The starting design is a nanobody of 120 residues, modelled against a FeoA domain protein from Clostridia, where it sits on a patch of strands and adjoining loops. The structures are computational predictions, and every effect described here is computed from their interfaces, not measured.

Target sequence: MKNIMKLSEVPVNYTAKIINNHLKGLPKQRLLDLGIIKGSKIYVLRKSAWGDPTAYFVKGTCIALRVEEANNIEVELWD

Starting nanobody: QVKLQQSGGGLVQPGGSLRLSCAASESLRSIPIGGWYRQAPGNQRELVATILRNGDTYYADSVKGRFTISRDNAKNTVYLQMNNLEPGDTAVYYCNLIKLTPSVEDINYWGQGTQVTVSS

Computed backbone of the complex, before any changes:
């Protein structure tokens, strides 16, 4: 059984699979509009120089998420 | 500024193979995302394949099992091996490298384009 973890806990250069998106409102709609849904692979690119936000690569697009946003996304590590 | 020089491509019969190359002017070790796009006349540019710094790859459904993206950090080059080519693969192919600023904004670099023609 694979461990479910928060997206914010995934190390840089790792890929995870989205299990649940607990965001509400506009932040959730933003991800849905980009096609980022359950089962999407999301790769952790790097943190900004200031530590937050973190850049992710998903569905051919770079997106930045703050830790409070990434905390609301459950993932499992992609082997 | 990263400069990209593409090579490869050309005319091939259906079922044939080609390998595209994209040489970067700086180390690929600092570049987290490489990819190939293609554009046929009258169509929008579409993603073909992506390779990440960690080695993970992604492919468009239309090319899965036929195309392989790879990178050679020693040569600072990204490759696209295209096997079992079909007339529908005819397009100009563009390599793309993406860097991030310290504020994690993406900067896209594009190659000059390489024509691939698959004629029956």
């Amino acid at each position: 059984m694979k461990n479910i973890m928060k997206l914010s806990e995934v190390p840089v250069n790792y890929t995870a699979k989205i299990i649940n998106n607990h965001l509400k409102g506009l932040p959730k709609q933003r991800l849905l509009d980009l096609g980022i849904i359950k089962g999407s692979k999301i790769y952790v690119l790097r943190k900004s120089a200031w530590g937050d936000p973190t850049a992710y690569f998903v569905k051919g697009t770079c997106i930045a998420l703050r830790v409070e946003e990434a905390n609301n996304i459950e993932v499992e590590l992609w082997d | 500024q990263v400069k990209l020089q593409q090579s490869g491509g050309g005319l091939v019969q259906p079922g044939g193979s080609l390998r595209l190359s994209c040489a970067a002017s700086e180390s690929l070790r600092s570049i987290p995302i490489g990819g190939w796009y293609r554009q046929a006349p009258g169509n929008q540019r579409e993603l073909v394949a992506t390779i990440l710094r960690n080695g993970d790859t992604y492919y468009a459904d239309s090319v899965k099992g036929r195309f392989t993206i790879s990178r050679d950090n020693a040569k600072n080059t990204v490759y696209l091996q295209m096997n079992n080519l079909e007339p529908g693969d005819t397009a100009v192919y563009y390599c793309n490298l993406i860097k991030l600023t310290p504020s994690v904004e993406d900067i896209n670099y594009w190659g000059q384009g390489t024509q691939v023609t698959v004629s029956s």

Residues are numbered sequentially along each chain, not by an antibody scheme. The binder's CDR1 rests on the target's Leu45 and Phe57. CDR2 covers the target's Tyr43 and Phe57, reaches Lys41, and hydrogen-bonds to Asn13 and Thr15. CDR3 runs past the target's Arg46 and Ala49 and also meets Cys62. Each design is built from the reference, the best design up to that point, and compared with it.

With Ile33Val in CDR1, the binder's predicted affinity rises. Isoleucine lies against the target's Leu45 and Phe57, while valine, one carbon smaller, keeps only Phe57. The contacts do not explain why this helps. The design becomes the reference.

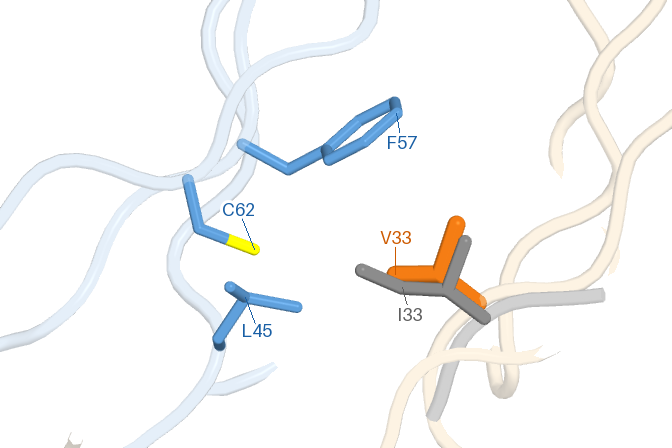
Ile33Val beside the target's Leu45, Phe57 and Cys62, with the old side chain in gray, the new one in orange and target residues in blue. Each close-up shows one of several predicted models, with close polar atoms joined by dashes; some don't hold up in repeat predictions, and the text doesn't count them.

The next design carries Asn54Phe in CDR2, and its computed affinity is lower than the reference's. Asparagine hydrogen-bonds to the backbone of the target's Asn13 and leans on Tyr43. The phenyl ring touches Asn13 but cannot make that bond. The neighbouring binder Arg53 also loses its hydrogen bonds to the target's Asn13 and Leu45, and the binder's Val33 replaces Pro32 against Leu45. This edge of the site seems to suit a small polar group, and Asn54 stays.

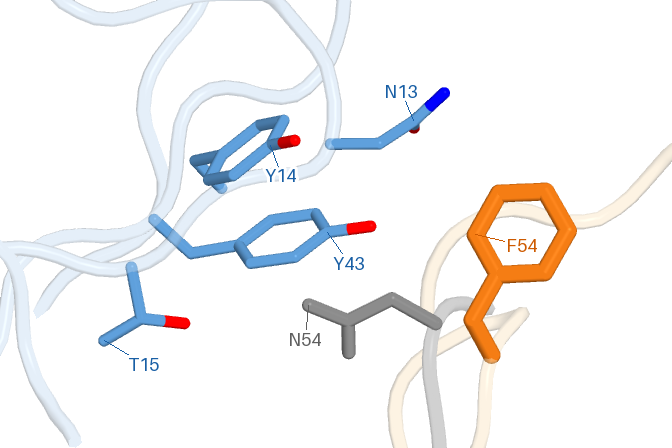
Asn54Phe with the target's Asn13, Tyr14, Thr15 and Tyr43.

The prediction places Thr101Val, in CDR3, far below the reference. Threonine only grazes the target's Arg46, yet with valine the model finds no reliable placement for the binder. The two side chains are nearly the same shape, so the missing hydroxyl may matter to the loop's conformation, though the contacts cannot show this. The edit is dropped.

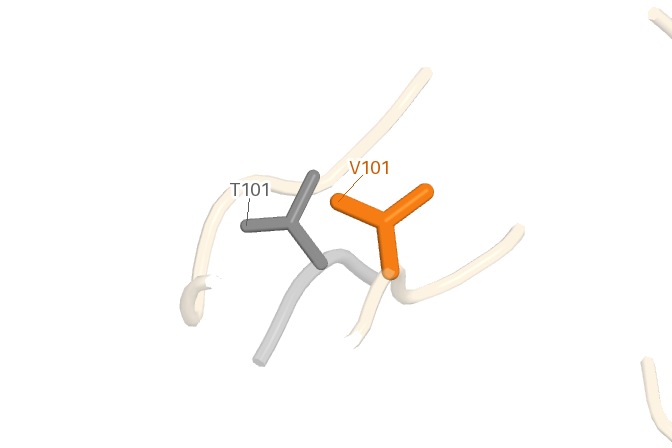
Thr101Val, with no target residue near enough to be drawn.

Built with Thr101Ile and Pro102Ile in CDR3, the next design is predicted to be much the weaker binder. In the reference, Thr101 brushes the target's Arg46 and Pro102 makes a backbone-to-backbone hydrogen bond with the target's Ala49. The variant has no dependable docked position. It again removes the hydroxyl at 101 and also gives up proline's restraint on the backbone, and either could unsettle the loop. Neither edit is kept.

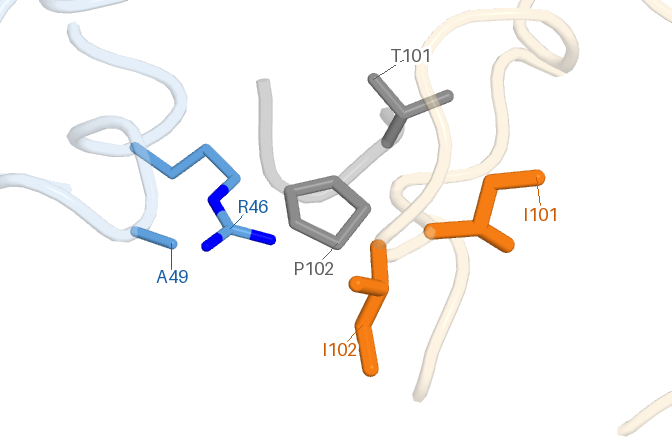
Thr101Ile and Pro102Ile laid onto the earlier design's pose, with the target's Arg46 and Ala49.

There is reason to expect that Leu52Lys with Tyr58Trp, both in CDR2, makes binding far weaker. Leu52 lies on the target's Tyr43 and Phe57, and Tyr58 lies along the target's Lys41. How the variant would sit is left uncertain. A charge on that aromatic surface is plausibly costly, but the bulkier ring at 58 may contribute too. The reference is unchanged.

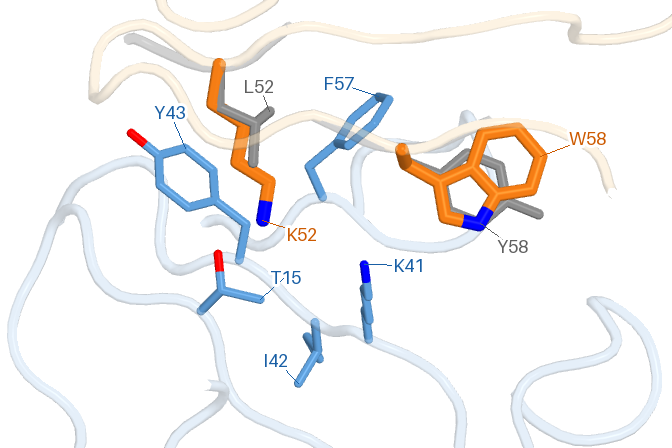
Leu52Lys and Tyr58Trp laid onto the earlier design's pose, with the target's Thr15, Lys41, Ile42, Tyr43 and Phe57.

For the design with Arg53Pro in CDR2 and Leu100Ile in CDR3, predicted affinity drops sharply. Arg53 hydrogen-bonds to the target's Asn13 and the backbone of Leu45, while Leu100 nestles against the target's Leu45 and Arg46. The model cannot place the variant with any assurance. Proline removes the hydrogen-bonding side chain and constrains the loop, and isoleucine moves a branch next to the backbone, so either might be responsible. Both are discarded.

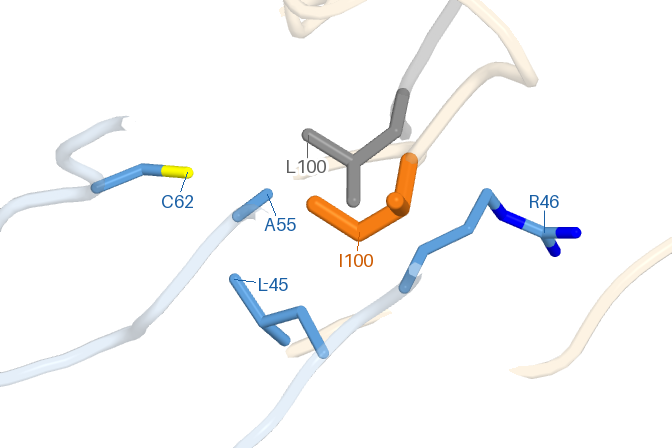
Leu100Ile with the target's Leu45, Arg46, Ala55 and Cys62.

With Ile98Met and Leu100Phe in CDR3, computed affinity falls steeply. Ile98 meets the target's Cys62, close to where Leu100 meets Leu45 and Arg46, and no trustworthy complex emerges once both are replaced. The new side chains remain hydrophobic, which suggests a problem of size or shape at one position or both. The reference stands.

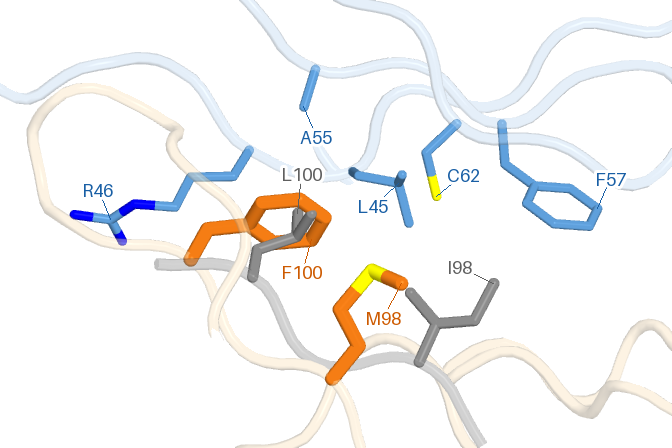
Ile98Met and Leu100Phe with the target's Leu45, Arg46, Ala55, Phe57 and Cys62.

The next design combines Leu52Phe in CDR2 with Val104Leu in CDR3, and its modelled affinity is higher than the reference's. Phenylalanine keeps leucine's partners, the target's Tyr43 and Phe57, and offers them an aromatic face. At 104, leucine retains valine's contacts with the target's Arg46, Ser48 and Ala55 and extends to Pro53 and Thr54. Elsewhere, the binder's Asn54 gains contact with the target's Asn13 and a hydrogen bond to Thr15, and the binder's Leu47 reaches the target's Lys59, while binder Arg53 loses its hydrogen bonds. Fuller packing is a likely cause, though the gain cannot be assigned to either edit. Both are carried forward in the new reference.

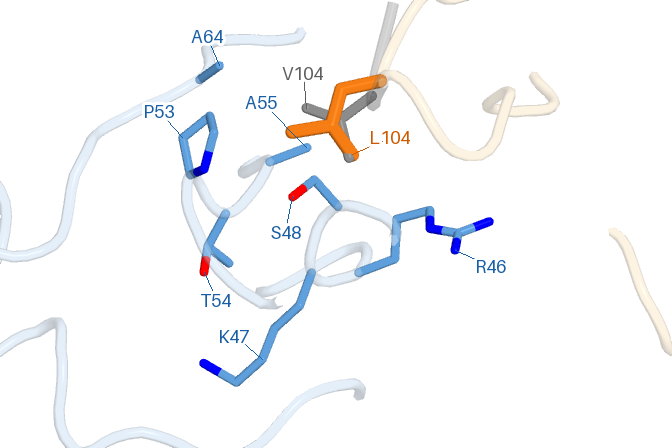
Val104Leu with the target's Arg46, Lys47, Ser48, Pro53, Thr54, Ala55 and Ala64.

The prediction puts Val33Leu in CDR1 with Asp106Thr in CDR3 far above the reference. Where valine reaches only the target's Phe57, leucine spans Tyr43, Leu45 and Phe57. Threonine meets the target's Cys62 as aspartate does, but without bringing a charge there. The binder's Arg53 and Tyr58 gain contact with the target's Asn13 and Phe57 respectively, and the backbone of binder Leu100 bonds to the target's Arg46. The binder's Leu47 and Ile98 lose their contacts. Better coverage of the hydrophobic patch and removal of the charge could each contribute. This design becomes the reference.

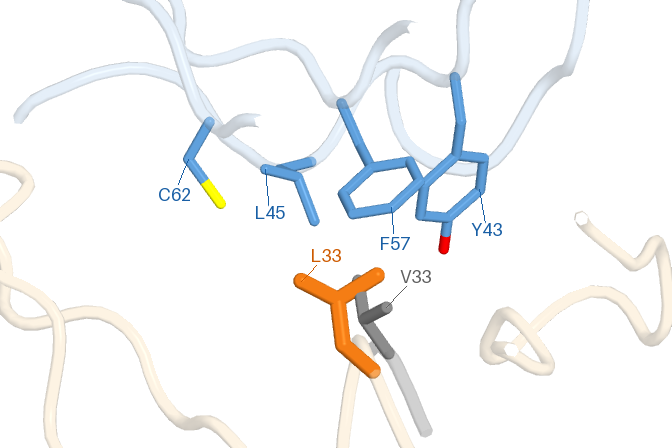
Val33Leu with the target's Tyr43, Leu45, Phe57 and Cys62.

Built with Thr50Trp in CDR2 and Ser103Asp in CDR3, the next design is expected to bind much more weakly. Tryptophan meets the target's Phe57, as threonine does, and aspartate touches the target's Trp50, where serine now has no consistent partner. Binder Arg53 regains its hydrogen bond to the target's Asn13. However, binder Leu33 loses the target's Tyr43, and binder Tyr58 loses Phe57 and Lys59. The large indole may crowd its neighbours away, although the aspartate cannot be ruled out. Neither edit is retained.

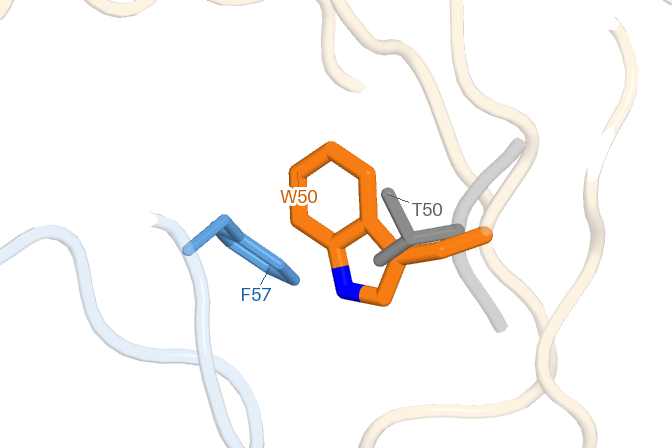
Thr50Trp with the target's Phe57.

There is reason to expect far weaker binding from Tyr58Glu in CDR2 with Pro102Trp in CDR3. Tyr58 now rests on the target's Phe57 and Lys59, and glutamate trades both for Lys41. Tryptophan preserves the backbone bond to the target's Ala49 and adds contact with Arg46 and Ala49, while binder Leu33 slips off the target's Tyr43. The added contacts do not appear to offset losing the tyrosine ring, the proline's rigidity, or both. The reference is kept.

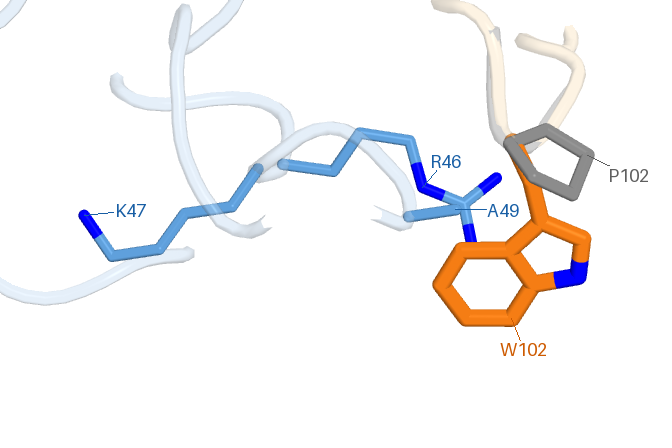
Pro102Trp with the target's Arg46, Lys47 and Ala49.

For the design with Phe52Tyr in CDR2 and Ser103Gly in CDR3, computed affinity decreases greatly. Tyrosine still lies on the target's Tyr43 and Phe57, and neither serine nor glycine holds a lasting contact. The losses are elsewhere: binder Arg53 leaves the target's Asn13, binder Tyr58 leaves Phe57, and binder Leu100 loses its backbone bond to Arg46. The added hydroxyl may fit poorly, or glycine may loosen CDR3. Both edits are set aside.

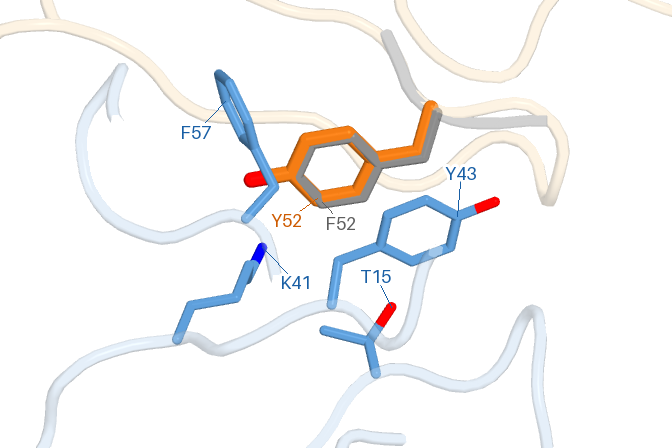
Phe52Tyr with the target's Thr15, Lys41, Tyr43 and Phe57.

With Arg53His in CDR2 and Thr101Asp in CDR3, predicted affinity falls. Histidine keeps arginine's contact with the target's Asn13 and adds a hydrogen bond to it, and aspartate keeps the backbone bond that threonine makes to the target's Arg46. Only the contact between binder Tyr58 and the target's Phe57 is lost, so the contacts offer little explanation. This design does stay docked, unlike those with valine or isoleucine at 101, which fits a preference for polarity there. It is not adopted.

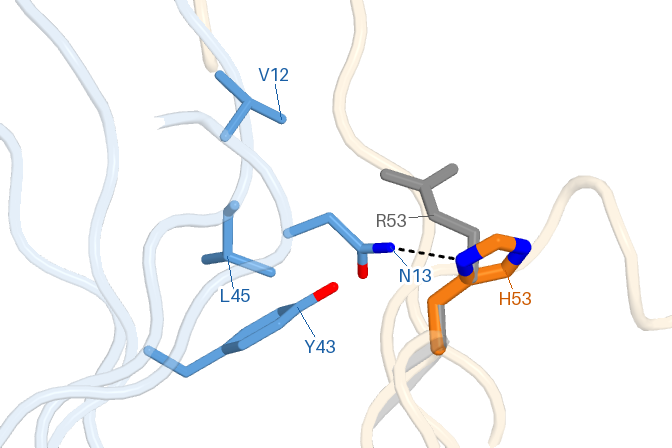
Arg53His with the target's Val12, Asn13, Tyr43 and Leu45.

The next design carries Tyr58Lys in CDR2, and its modelled affinity is far lower than the reference's. Tyrosine lies against the target's Phe57 and Lys59, whereas the lysine variant yields no credible binding arrangement. As a single edit, it ties the loss to this position. The likely reasons are the missing ring and a positive charge placed near the target's Lys41 and Lys59. Tyr58 stays.

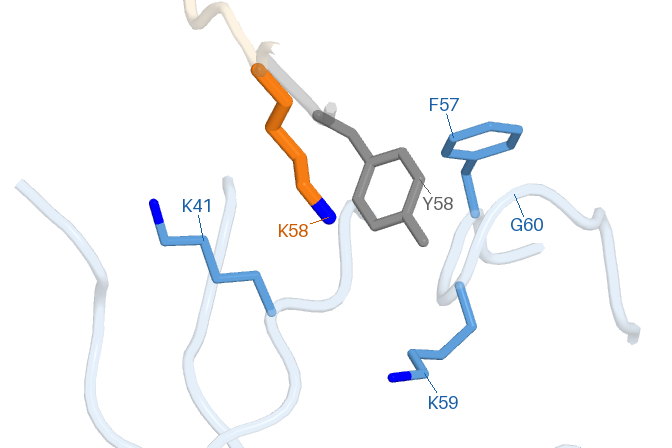
Tyr58Lys with the target's Lys41, Phe57, Lys59 and Gly60.

The prediction sets Arg53Tyr with Tyr58Ser, both in CDR2, far below the reference. Arginine rests on the target's Asn13, but tyrosine only skims Asn13 and Tyr43. Serine holds neither of the tyrosine's partners at 58, the target's Phe57 and Lys59. Binder Asn54 also loses hydrogen bonds to the target's Asn13 and Thr15, and binder Leu33 loses Tyr43. CDR2 seems to loosen as a whole, through either edit or both, and the reference remains.

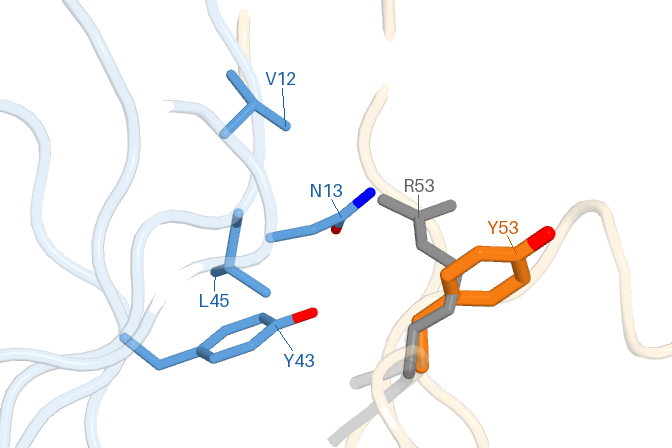
Arg53Tyr with the target's Val12, Asn13, Tyr43 and Leu45.

Built with Pro32Val in CDR1 and Tyr58Asp in CDR2, the next design is predicted to be by far the weaker binder. Valine meets the target's Leu45 as proline does. Aspartate gives up the target's Phe57 and Lys59 for a salt bridge with Lys41. The backbone bond from binder Asn54 shifts from the target's Asn13 to Tyr43, and binder Ile98 regains Cys62, but binder Leu33 and Arg53 lose Tyr43 and Asn13 respectively. The salt bridge seems a poor substitute for the ring, though the lost proline may share the blame. Neither edit is kept.

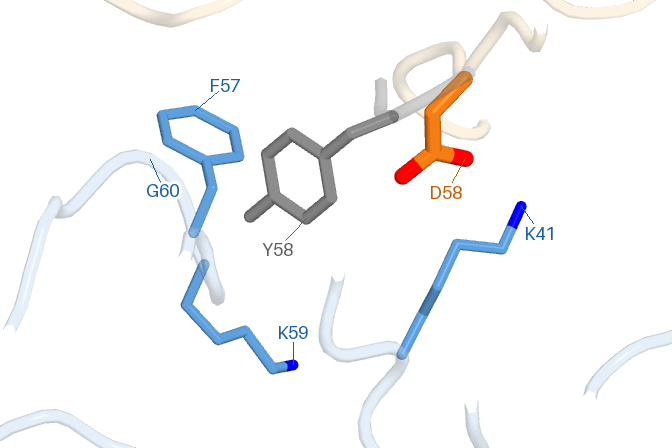
Tyr58Asp with the target's Lys41, Phe57, Lys59 and Gly60.

The best design overall is the one completed by Val33Leu and Asp106Thr. It differs from the start by Ile33Leu, Leu52Phe, Val104Leu and Asp106Thr, and it is predicted to bind far better, with a confidently modelled interface.

Final nanobody: QVKLQQSGGGLVQPGGSLRLSCAASESLRSIPLGGWYRQAPGNQRELVATIFRNGDTYYADSVKGRFTISRDNAKNTVYLQMNNLEPGDTAVYYCNLIKLTPSLETINYWGQGTQVTVSS

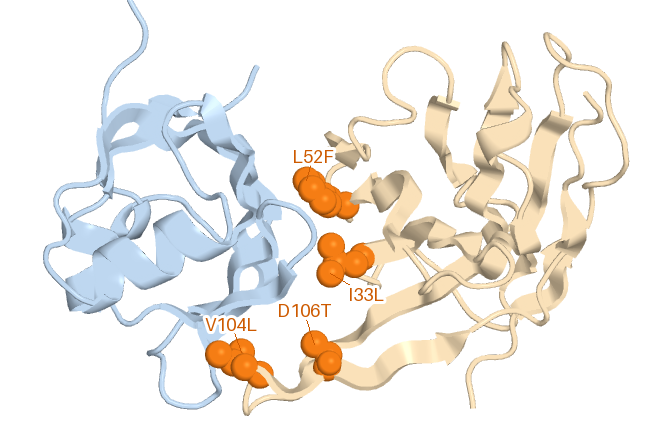
The whole final complex, with the target in pale blue, the binder in pale orange and the side chains that differ from the start as orange spheres.

The predictions favor a binder that covers the target's Tyr43, Leu45 and Phe57 with well-fitted hydrophobic side chains: leucine at 33 and phenylalanine at 52, supported by Pro32, Thr50 and Leu100. They favor leucine at 104 against the target's Arg46, Ser48, Pro53, Thr54 and Ala55, and neutral threonine at 106 beside Cys62. The four changes arrive in pairs, so their individual worth is unresolved. At the rim, the binder's Asn54 and Asp56 supply polar groups for the target's Asn13 and Thr15, and the CDR3 backbone from 100 to 102 bonds to the target's Arg46 and Ala49, with Thr101 and Pro102 best left in place.

Tyrosine is worth keeping at 58, since every design that replaces it is predicted to be far worse, even one that gains a salt bridge. The clearest things to avoid are lysine at 58, phenylalanine at 54 and valine at 101. On the weaker evidence of paired edits, the predictions also discourage a charge or hydroxyl at 52, a bulky ring at 50 or 100, and replacing Arg53 or Ser103.